Fitting a nanobody to the ribosome maturation factor RimM

A surface that mixes exposed hydrophobic side chains with acidic ones poses a chemical problem: a binder must cover the greasy parts without stranding nearby charges and backbone groups away from water. The site considered here, on ribosome maturation factor RimM from Muribaculaceae, was such a surface.

Target sequence: MIKASELTAIGAIIKPHGVKGEMVINLRDDRIDIERTECIVMDIDGIYVPFFIENVRQKGRESYIIAIEGITSDTAAAEFNGKTVYALREHMAEMTDESDDGFYASDLIGFKAVKPDGTAIGVIDGIEDSTINVLAIIHADNDRTVYMPLADEFITDIDPDRQIITFDAPDGIESL

Starting nanobody: EVQLVESGGGLVQAGGSLRLSCVASGIDVEKTEMAWYRQPPGNERDWVATIGKGRTAYADSVKGRFTVSRDNAKNTLYLQMNSLEPEDTATYYCWDVQYQIWGQGTLVTVSS

A model of the two together, with the target as the first chain:
Amino acid sequence: MIKASELTAIGAIIKPHGVKGEMVINLRDDRIDIERTECIVMDIDGIYVPFFIENVRQKGRESYIIAIEGITSDTAAAEFNGKTVYALREHMAEMTDESDDGFYASDLIGFKAVKPDGTAIGVIDGIEDSTINVLAIIHADNDRTVYMPLADEFITDIDPDRQIITFDAPDGIESL
Amino acid sequence: EVQLVESGGGLVQAGGSLRLSCVASGIDVEKTEMAWYRQPPGNERDWVATIGKGRTAYADSVKGRFTVSRDNAKNTLYLQMNSLEPEDTATYYCWDVQYQIWGQGTLVTVSS
């Protein structure tokens, strides 16, 4: 059984590419190298279904063109438009370029989250990654839980030695 | 019309073996990725095994016990099930990636 706990969202299918069944996939960040896996998982009618990748090539920084084995027409490819693409958690280390920054979302568990002025938001005690929008689960003072998007536009600094991450997010995002 | 028909299910004692067949019409089994799924009584349909061009994958619960294969001349997908356990009791379905269609299923009952 493929369980949701064994999967992490890595991106989404955007649209068909050409007429031979290729499709465009956008990945959630540029550190994911989908060329290093032979298999992706998608939810088909409530069932997690593994698909073999026949070939893959980079289209942009976070975009790839993929061919799924057995999908040979643009009509068949279009059935996947908008679907979230998952990878097995056990394969994520091989798919991530550790030689550059090396920061996985799970590495942030235990970090102190602060605002740019140093004001404490809380401590990251979990990661919500069941969607393409990865969220840090922050345990704040007064037993509040804050869901903070792990997006480059909000993260201004990461200090691994002190285990501190700085979020500069718009007002209100942290009160949701 | 594309159609998938499963057969070969039945009652078997734990430790026994069965071979399931899925005969395809209107589609070439060698040109598509195909899979076996199962639905235990009262539970959701769950992935068992997938076969593509020269590649296979298996759910952890069946790895080493089940083997998926196909006979392109007979346009048939197979599931060889060995060392059956009561937890393998389910209706087994074949599935095709190209048209995303299901067969009607074949029931496997494994008695303890």

Binding was never measured, and every structure and outcome below was computed. Residues are numbered sequentially along each chain, not by an antibody convention. Each variant was made from the best design so far, called the parent, whose binding loops are CDR1, CDR2 and CDR3.

The predicted grip of the K53N, R55W, V97W variant was looser than that of the starting design. In the parent, binder K53 formed a salt bridge with target E54, binder R55 paired with target E38 and E69, and binder V97 lay against target F51 and G70. The variant could not be placed reliably. Removing positive charges from an acidic patch was a plausible cause, but so was the added bulk.

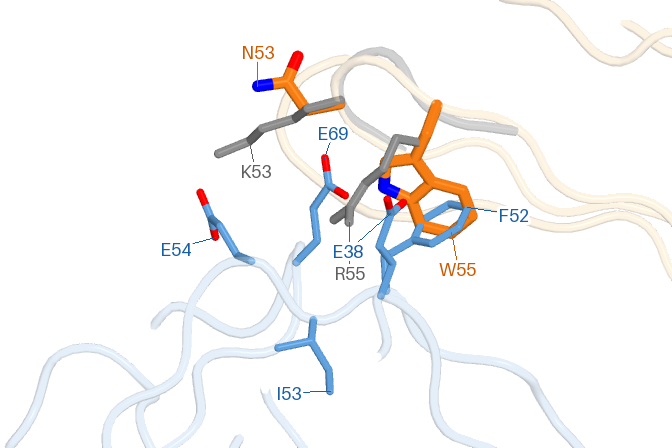
Binder R55W and K53N overlaid on the parent's pose near target E38, E54 and E69, with old side chains gray, new ones orange and target residues blue. Throughout, dashed lines are the polar contacts of just the one model drawn; only those that persist from model to model count as bonds in the text.

Predicted affinity improved after E33M. The binder's CDR1 glutamate had hydrogen-bonded to the backbone of target F52, but sat close to the like charge of target E69. Methionine gave up that bond, kept contact with target F51 and F52, and rested against E69. Relief of repulsion probably outweighed the lost bond, and the mutation was kept.

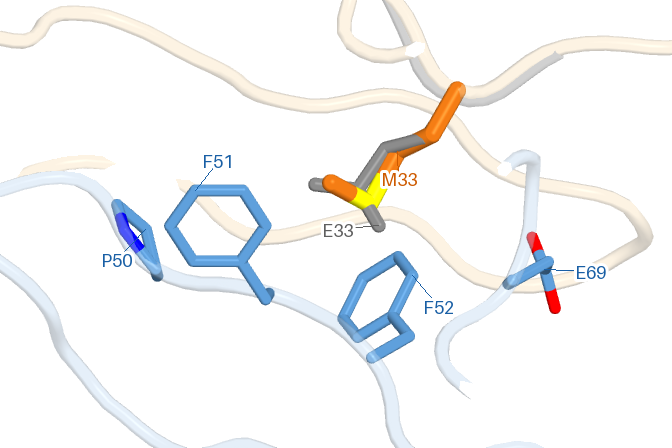
Binder E33M beside target P50, F51, F52 and E69.

Introduced together into CDR2, G54T and A57M improved modelled binding. Binder position 54 made no lasting contact before or after. At binder position 57, alanine had reached only target F52, whereas methionine also reached C39 and P50. Wider hydrophobic coverage was the likelier explanation, though neither mutation was tested alone. Both were carried forward.

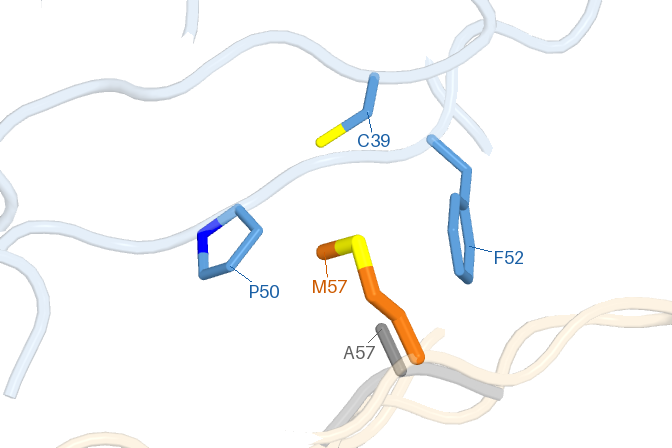
Binder A57M with target C39, P50 and F52.

Compared with the parent, K53P with Q98E produced looser predicted binding. Proline lay against target E69 but lost the lysine's salt bridge to target E54 and its backbone hydrogen bond to E69. Binder T54 gained a bond to that glutamate, while binder M33 slipped off target F52. In CDR3, E98 only grazed the target around T72, as glutamine had, apparently offering little compensation. The pair was discarded.

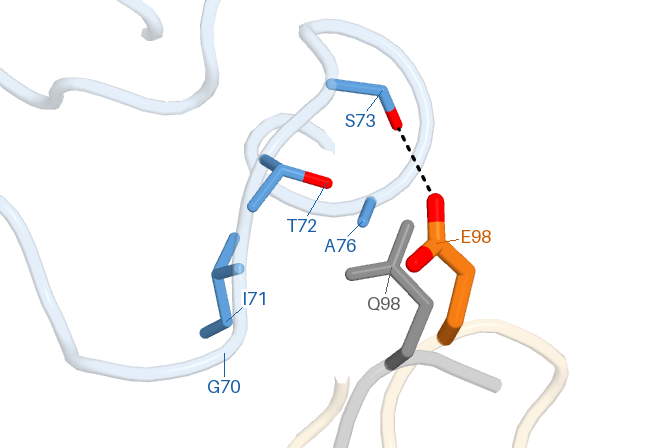
Binder Q98E near target G70, T72, S73 and A76.

T50E with T56S appeared to compromise computed binding. Binder T50 had rested on target F52; glutamate met target P50 instead, and serine lost binder T56's faint contact with F52. Binder M33 and W95 also lost their packing against target F52 and V49, respectively. A charge may have been poorly suited to this hydrophobic patch, and the parent stood.

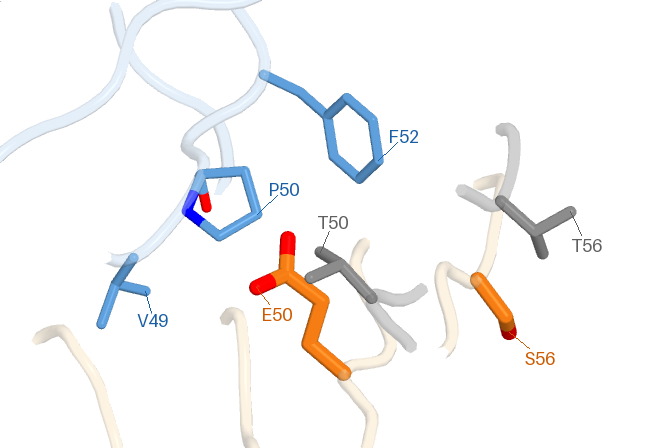
Binder T50E and T56S with target V49, P50 and F52.

Placed in the parent, T50Y and R55P shifted predicted binding very unfavorably. No dependable complex emerged. Proline could not have supplied binder R55's salt bridges or its hydrogen bond to the backbone of target I53, and tyrosine may have crowded target F52. Neither was kept.

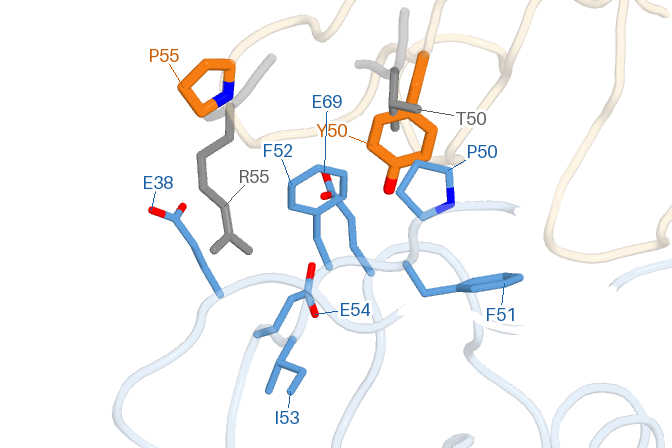
Binder R55P and T50Y with target E38, F52, I53 and E69.

The I51T, G52T, R55N variant had a far looser modelled grip and was dropped. Binder I51 and G52 had only skimmed target F52, while binder R55 was closely engaged. With the variant's position uncertain, losing the arginine was again a suspect, alongside a change in the shape of CDR2.

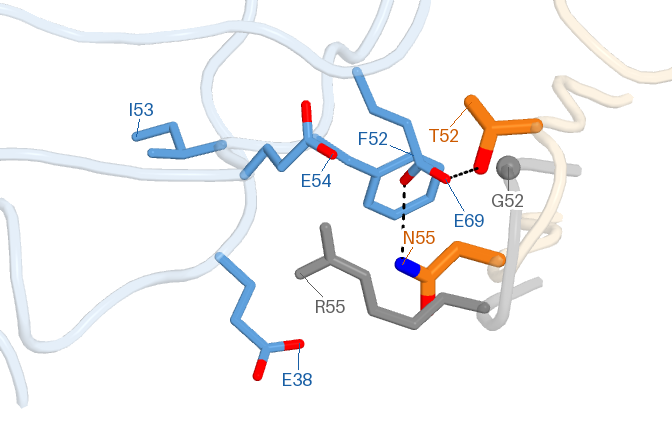
Binder R55N and G52T near target E38, F52, I53 and E69.

Computed affinity rose after T32S, T56Q, V97A and Q98E. Binder positions 32 and 56 stayed peripheral, and alanine gave up most of valine's packing against target F51, G70 and I71. This time binder E98 hydrogen-bonded to target T72, including its backbone, and S73, and lay against A76. Hydroxyls and backbone amides are good partners for a carboxylate. The smaller neighbour at binder position 97 may have let it reach them, but that was not tested separately. All four mutations entered the parent.

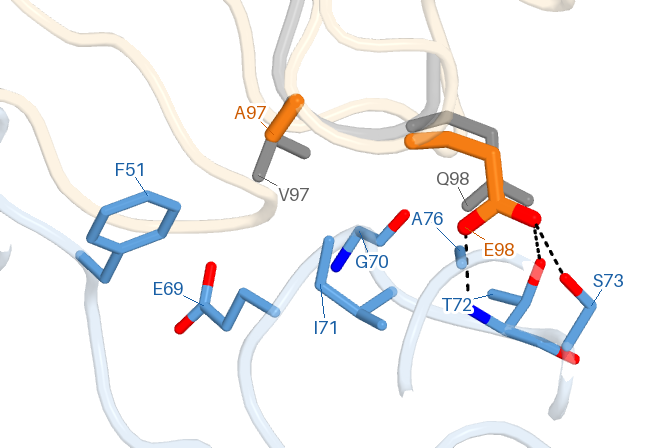
Binder Q98E and V97A with target F51, I71, T72, S73 and A76.

Introducing S32Y, G52I and E98V severely impaired predicted binding and left no trustworthy pose. Valine could not reproduce binder E98's hydrogen bonds to target T72 and S73, while the other mutations put bulk where small residues had brushed target G70, F52 and E69. Any of these might have contributed, and none was retained.

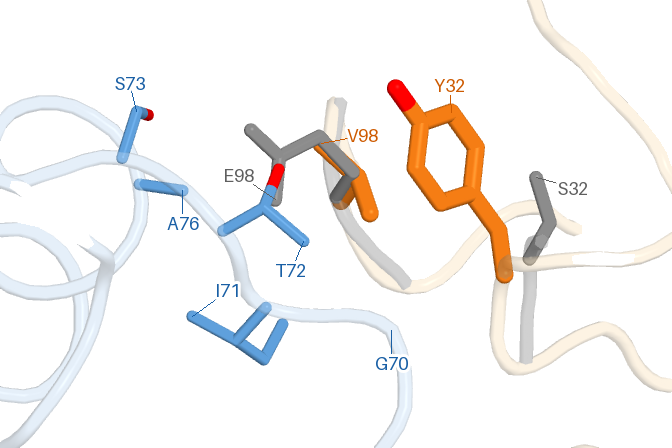
Binder E98V and S32Y overlaid on the parent's pose near target G70, T72 and S73.

Q100R produced roughly the same predicted binding as the parent. The CDR3 glutamine had hardly reached the target, whereas arginine contacted target I44 and formed a salt bridge with E79 and a hydrogen bond to its backbone. It also approached the positive target K83. That repulsion, or the cost of shedding water, may have cancelled the gain, and the parent was unchanged.

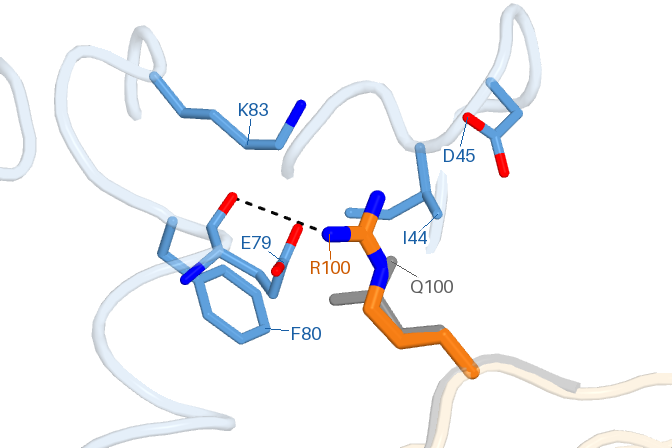
Binder Q100R among target I44, E79, F80 and K83.

M33L, G52S and K53P appeared to boost modelled binding. Leucine kept contact with target F51 but not F52. CDR2 regrouped around target E69: binder S52 and T54 hydrogen-bonded to it and P53 leaned against it. Binder S52 also met target F52, and binder W95 gained target I44. These gains seemingly outweighed losing the lysine's bonds, binder R55's links to target I53 and E69, and binder M57's contact with target C39. All three were kept, including a proline that had earlier been part of a losing pair.

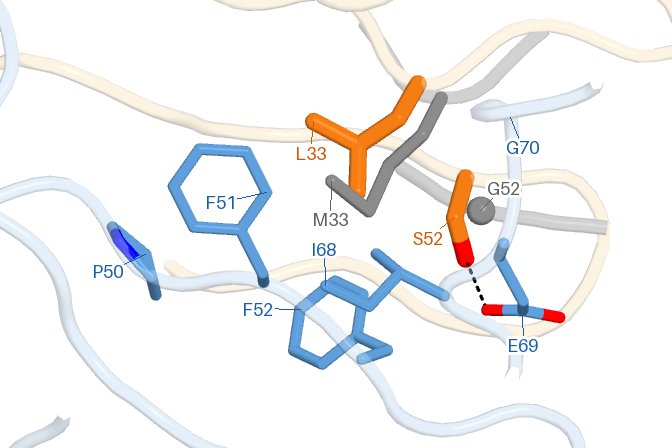
Binder M33L and G52S with target F51, F52, E69 and G70.

In this parent, K31L, L33F and Q100R shifted computed binding sharply for the worse and were rejected. Binder L33 had rested on target F51, with binder K31 and Q100 at the margins. The variant had no reliable placement, so contacts could not explain the loss.

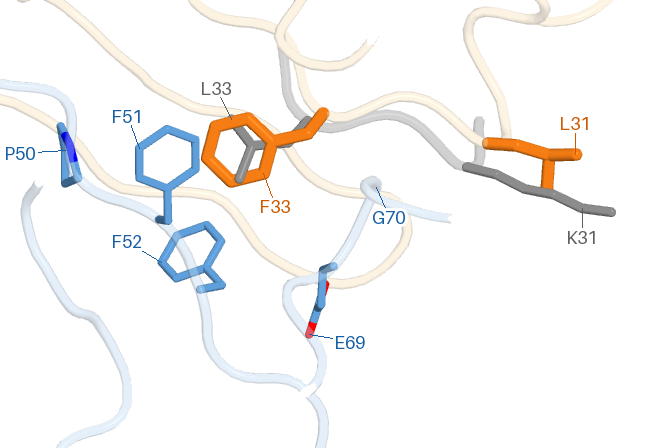
Binder L33F and K31L near target F51, F52, E69 and G70.

With L33F alone, the predicted grip was far looser. Phenylalanine kept target F51 and added E69 and G70, and binder R55 regained its links to target I53 and E69. However, binder T50 lost its packing against target F52, as did binder T54 against target E69. The rigid ring may have displaced its neighbours, but the contacts did not account for so large a drop. Leucine stayed.

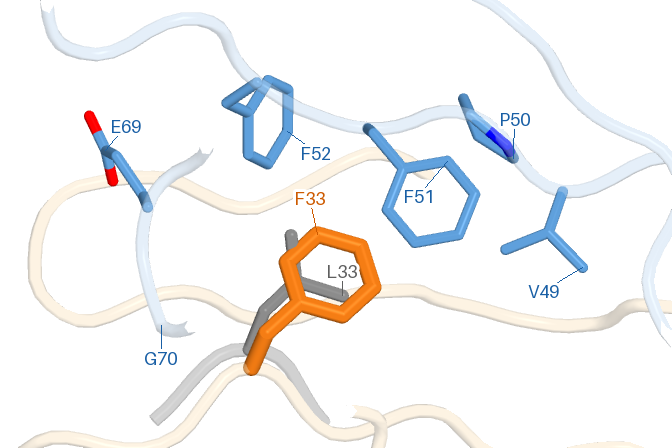
Binder L33F with target V49, F51, F52, E69 and G70.

Expected affinity fell steeply after L33I, P53Q, T54S and E98D, and the pose became uncertain. Several swaps looked conservative, yet all altered residues that touched the target, at F51, E69 or the T72 loop. Aspartate's shorter reach or the loss of proline's rigidity could have mattered. The parent was retained.

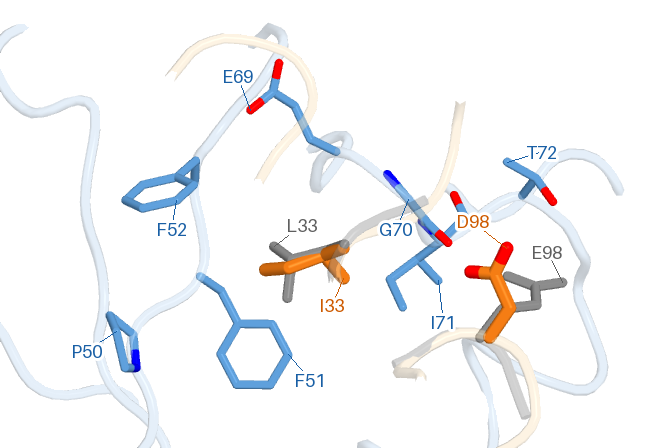
Binder E98D and L33I overlaid on the parent's pose near target F51, G70, I71 and T72.

When introduced together, L33F, M34L and Y58V improved predicted binding. Where leucine had met only target F51, the ring now also covered V49, F52 and G70. Binder T54 added a backbone hydrogen bond to target E69, and binder R55 recovered target I53 and E69 while releasing E38; binder W95 left target F51. Binder positions 34 and 58 had no stable target contact, yet changing them reversed the outcome of L33F alone, perhaps by altering how the loops seated the ring. All three were carried forward.

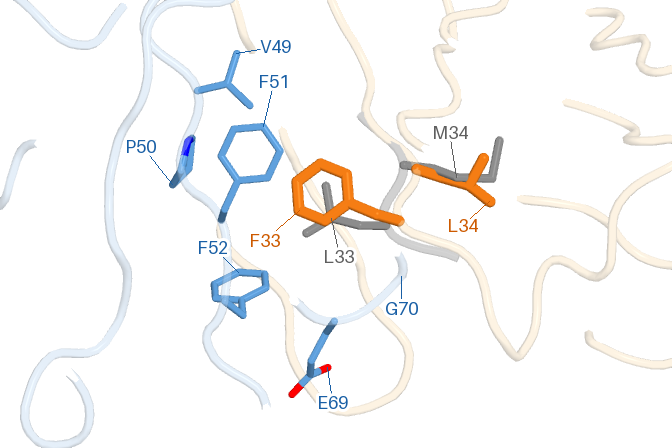
Binder L33F and M34L with target V49, F51, F52 and G70.

Against that parent, T50M, R55V and A59W produced far looser computed binding, with no credible pose. Valine removed the charge that had paired with target E69, while larger side chains replaced those beside target P50 and M1. Lost pairing and crowding were both plausible, and the variant was set aside.

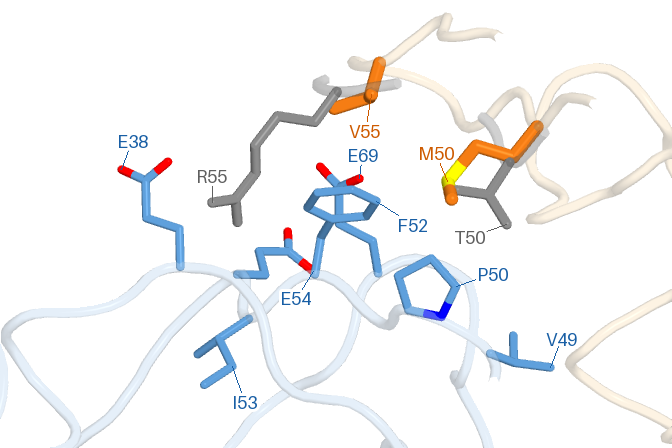
Binder R55V and T50M near target P50, F52, I53 and E69.

S52G with E98Q appeared to weaken predicted binding. Glycine lost the serine's hydrogen bond to target E69, and binder T54 stopped packing there. Glutamine still bonded to target T72 but no longer to S73. The result suggested that these polar contacts were useful, without showing which mattered more, and both parent residues stayed.

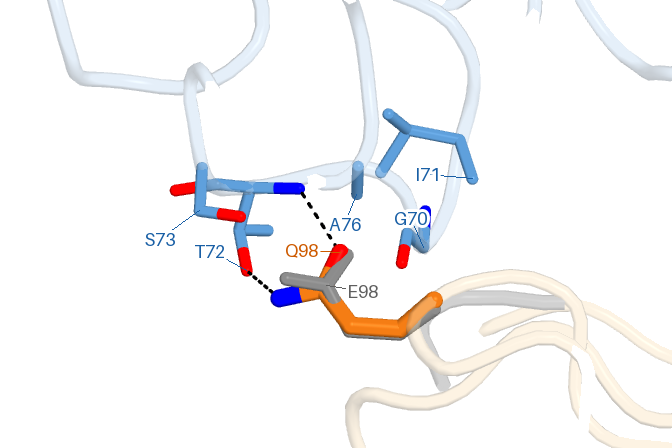
Binder E98Q with target T72, S73 and A76.

F33Y and Q100R, placed in the parent, shifted modelled binding favorably. Tyrosine kept target F51 and G70, gave up V49 and F52, and hydrogen-bonded to the backbone of target P50, while binder W47 picked up target V49. Arginine merely lay against target E79, as glutamine had. The new hydroxyl was the likelier contributor, given Q100R's neutrality in an earlier parent, but it was not tested alone. Both were kept.

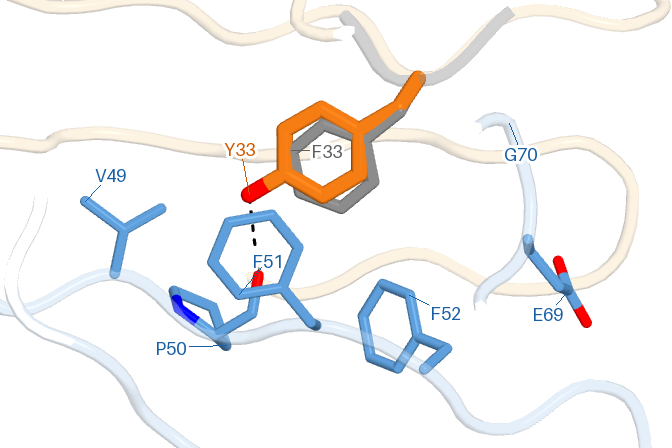
Binder F33Y with target V49, P50, F51 and G70.

That variant was the best overall, with far better predicted binding than the starting nanobody.

Final sequence: EVQLVESGGGLVQAGGSLRLSCVASGIDVEKSYLAWYRQPPGNERDWVATISPTRQMVADSVKGRFTVSRDNAKNTLYLQMNSLEPEDTATYYCWDAEYRIWGQGTLVTVSS

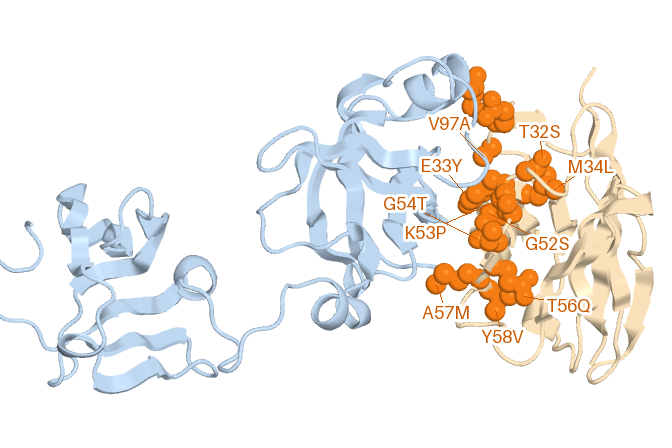
The whole final complex, with the target pale blue, the binder pale orange and side chains that differ from the start as orange spheres.

Taken together, the predictions favored hydrophobic cover for the target strand from I47 to F51 and the adjoining F52, supplied by binder framework residues Y37, R45 and W47 and a methionine at 57, with binder W95 against target I44. At binder position 33 they favored an uncharged side chain on target F51, ultimately a tyrosine that also bonded to the backbone, although a ring succeeded only alongside L34 and V58 in the binder.

Around that centre, they favored small hydroxyl side chains at binder positions 52 and 54 and arginine at 55 to engage target E69, and glutamate at binder position 98, beside a small residue at 97, to meet target T72 and S73. They disfavored an acid at binder position 33, and every variant that replaced binder R55, put charge or bulk at 50, put a branched residue at 52 or replaced an engaged E98. Those latter changes always came with other mutations, so they are best treated as cautions whose individual costs remain uncertain.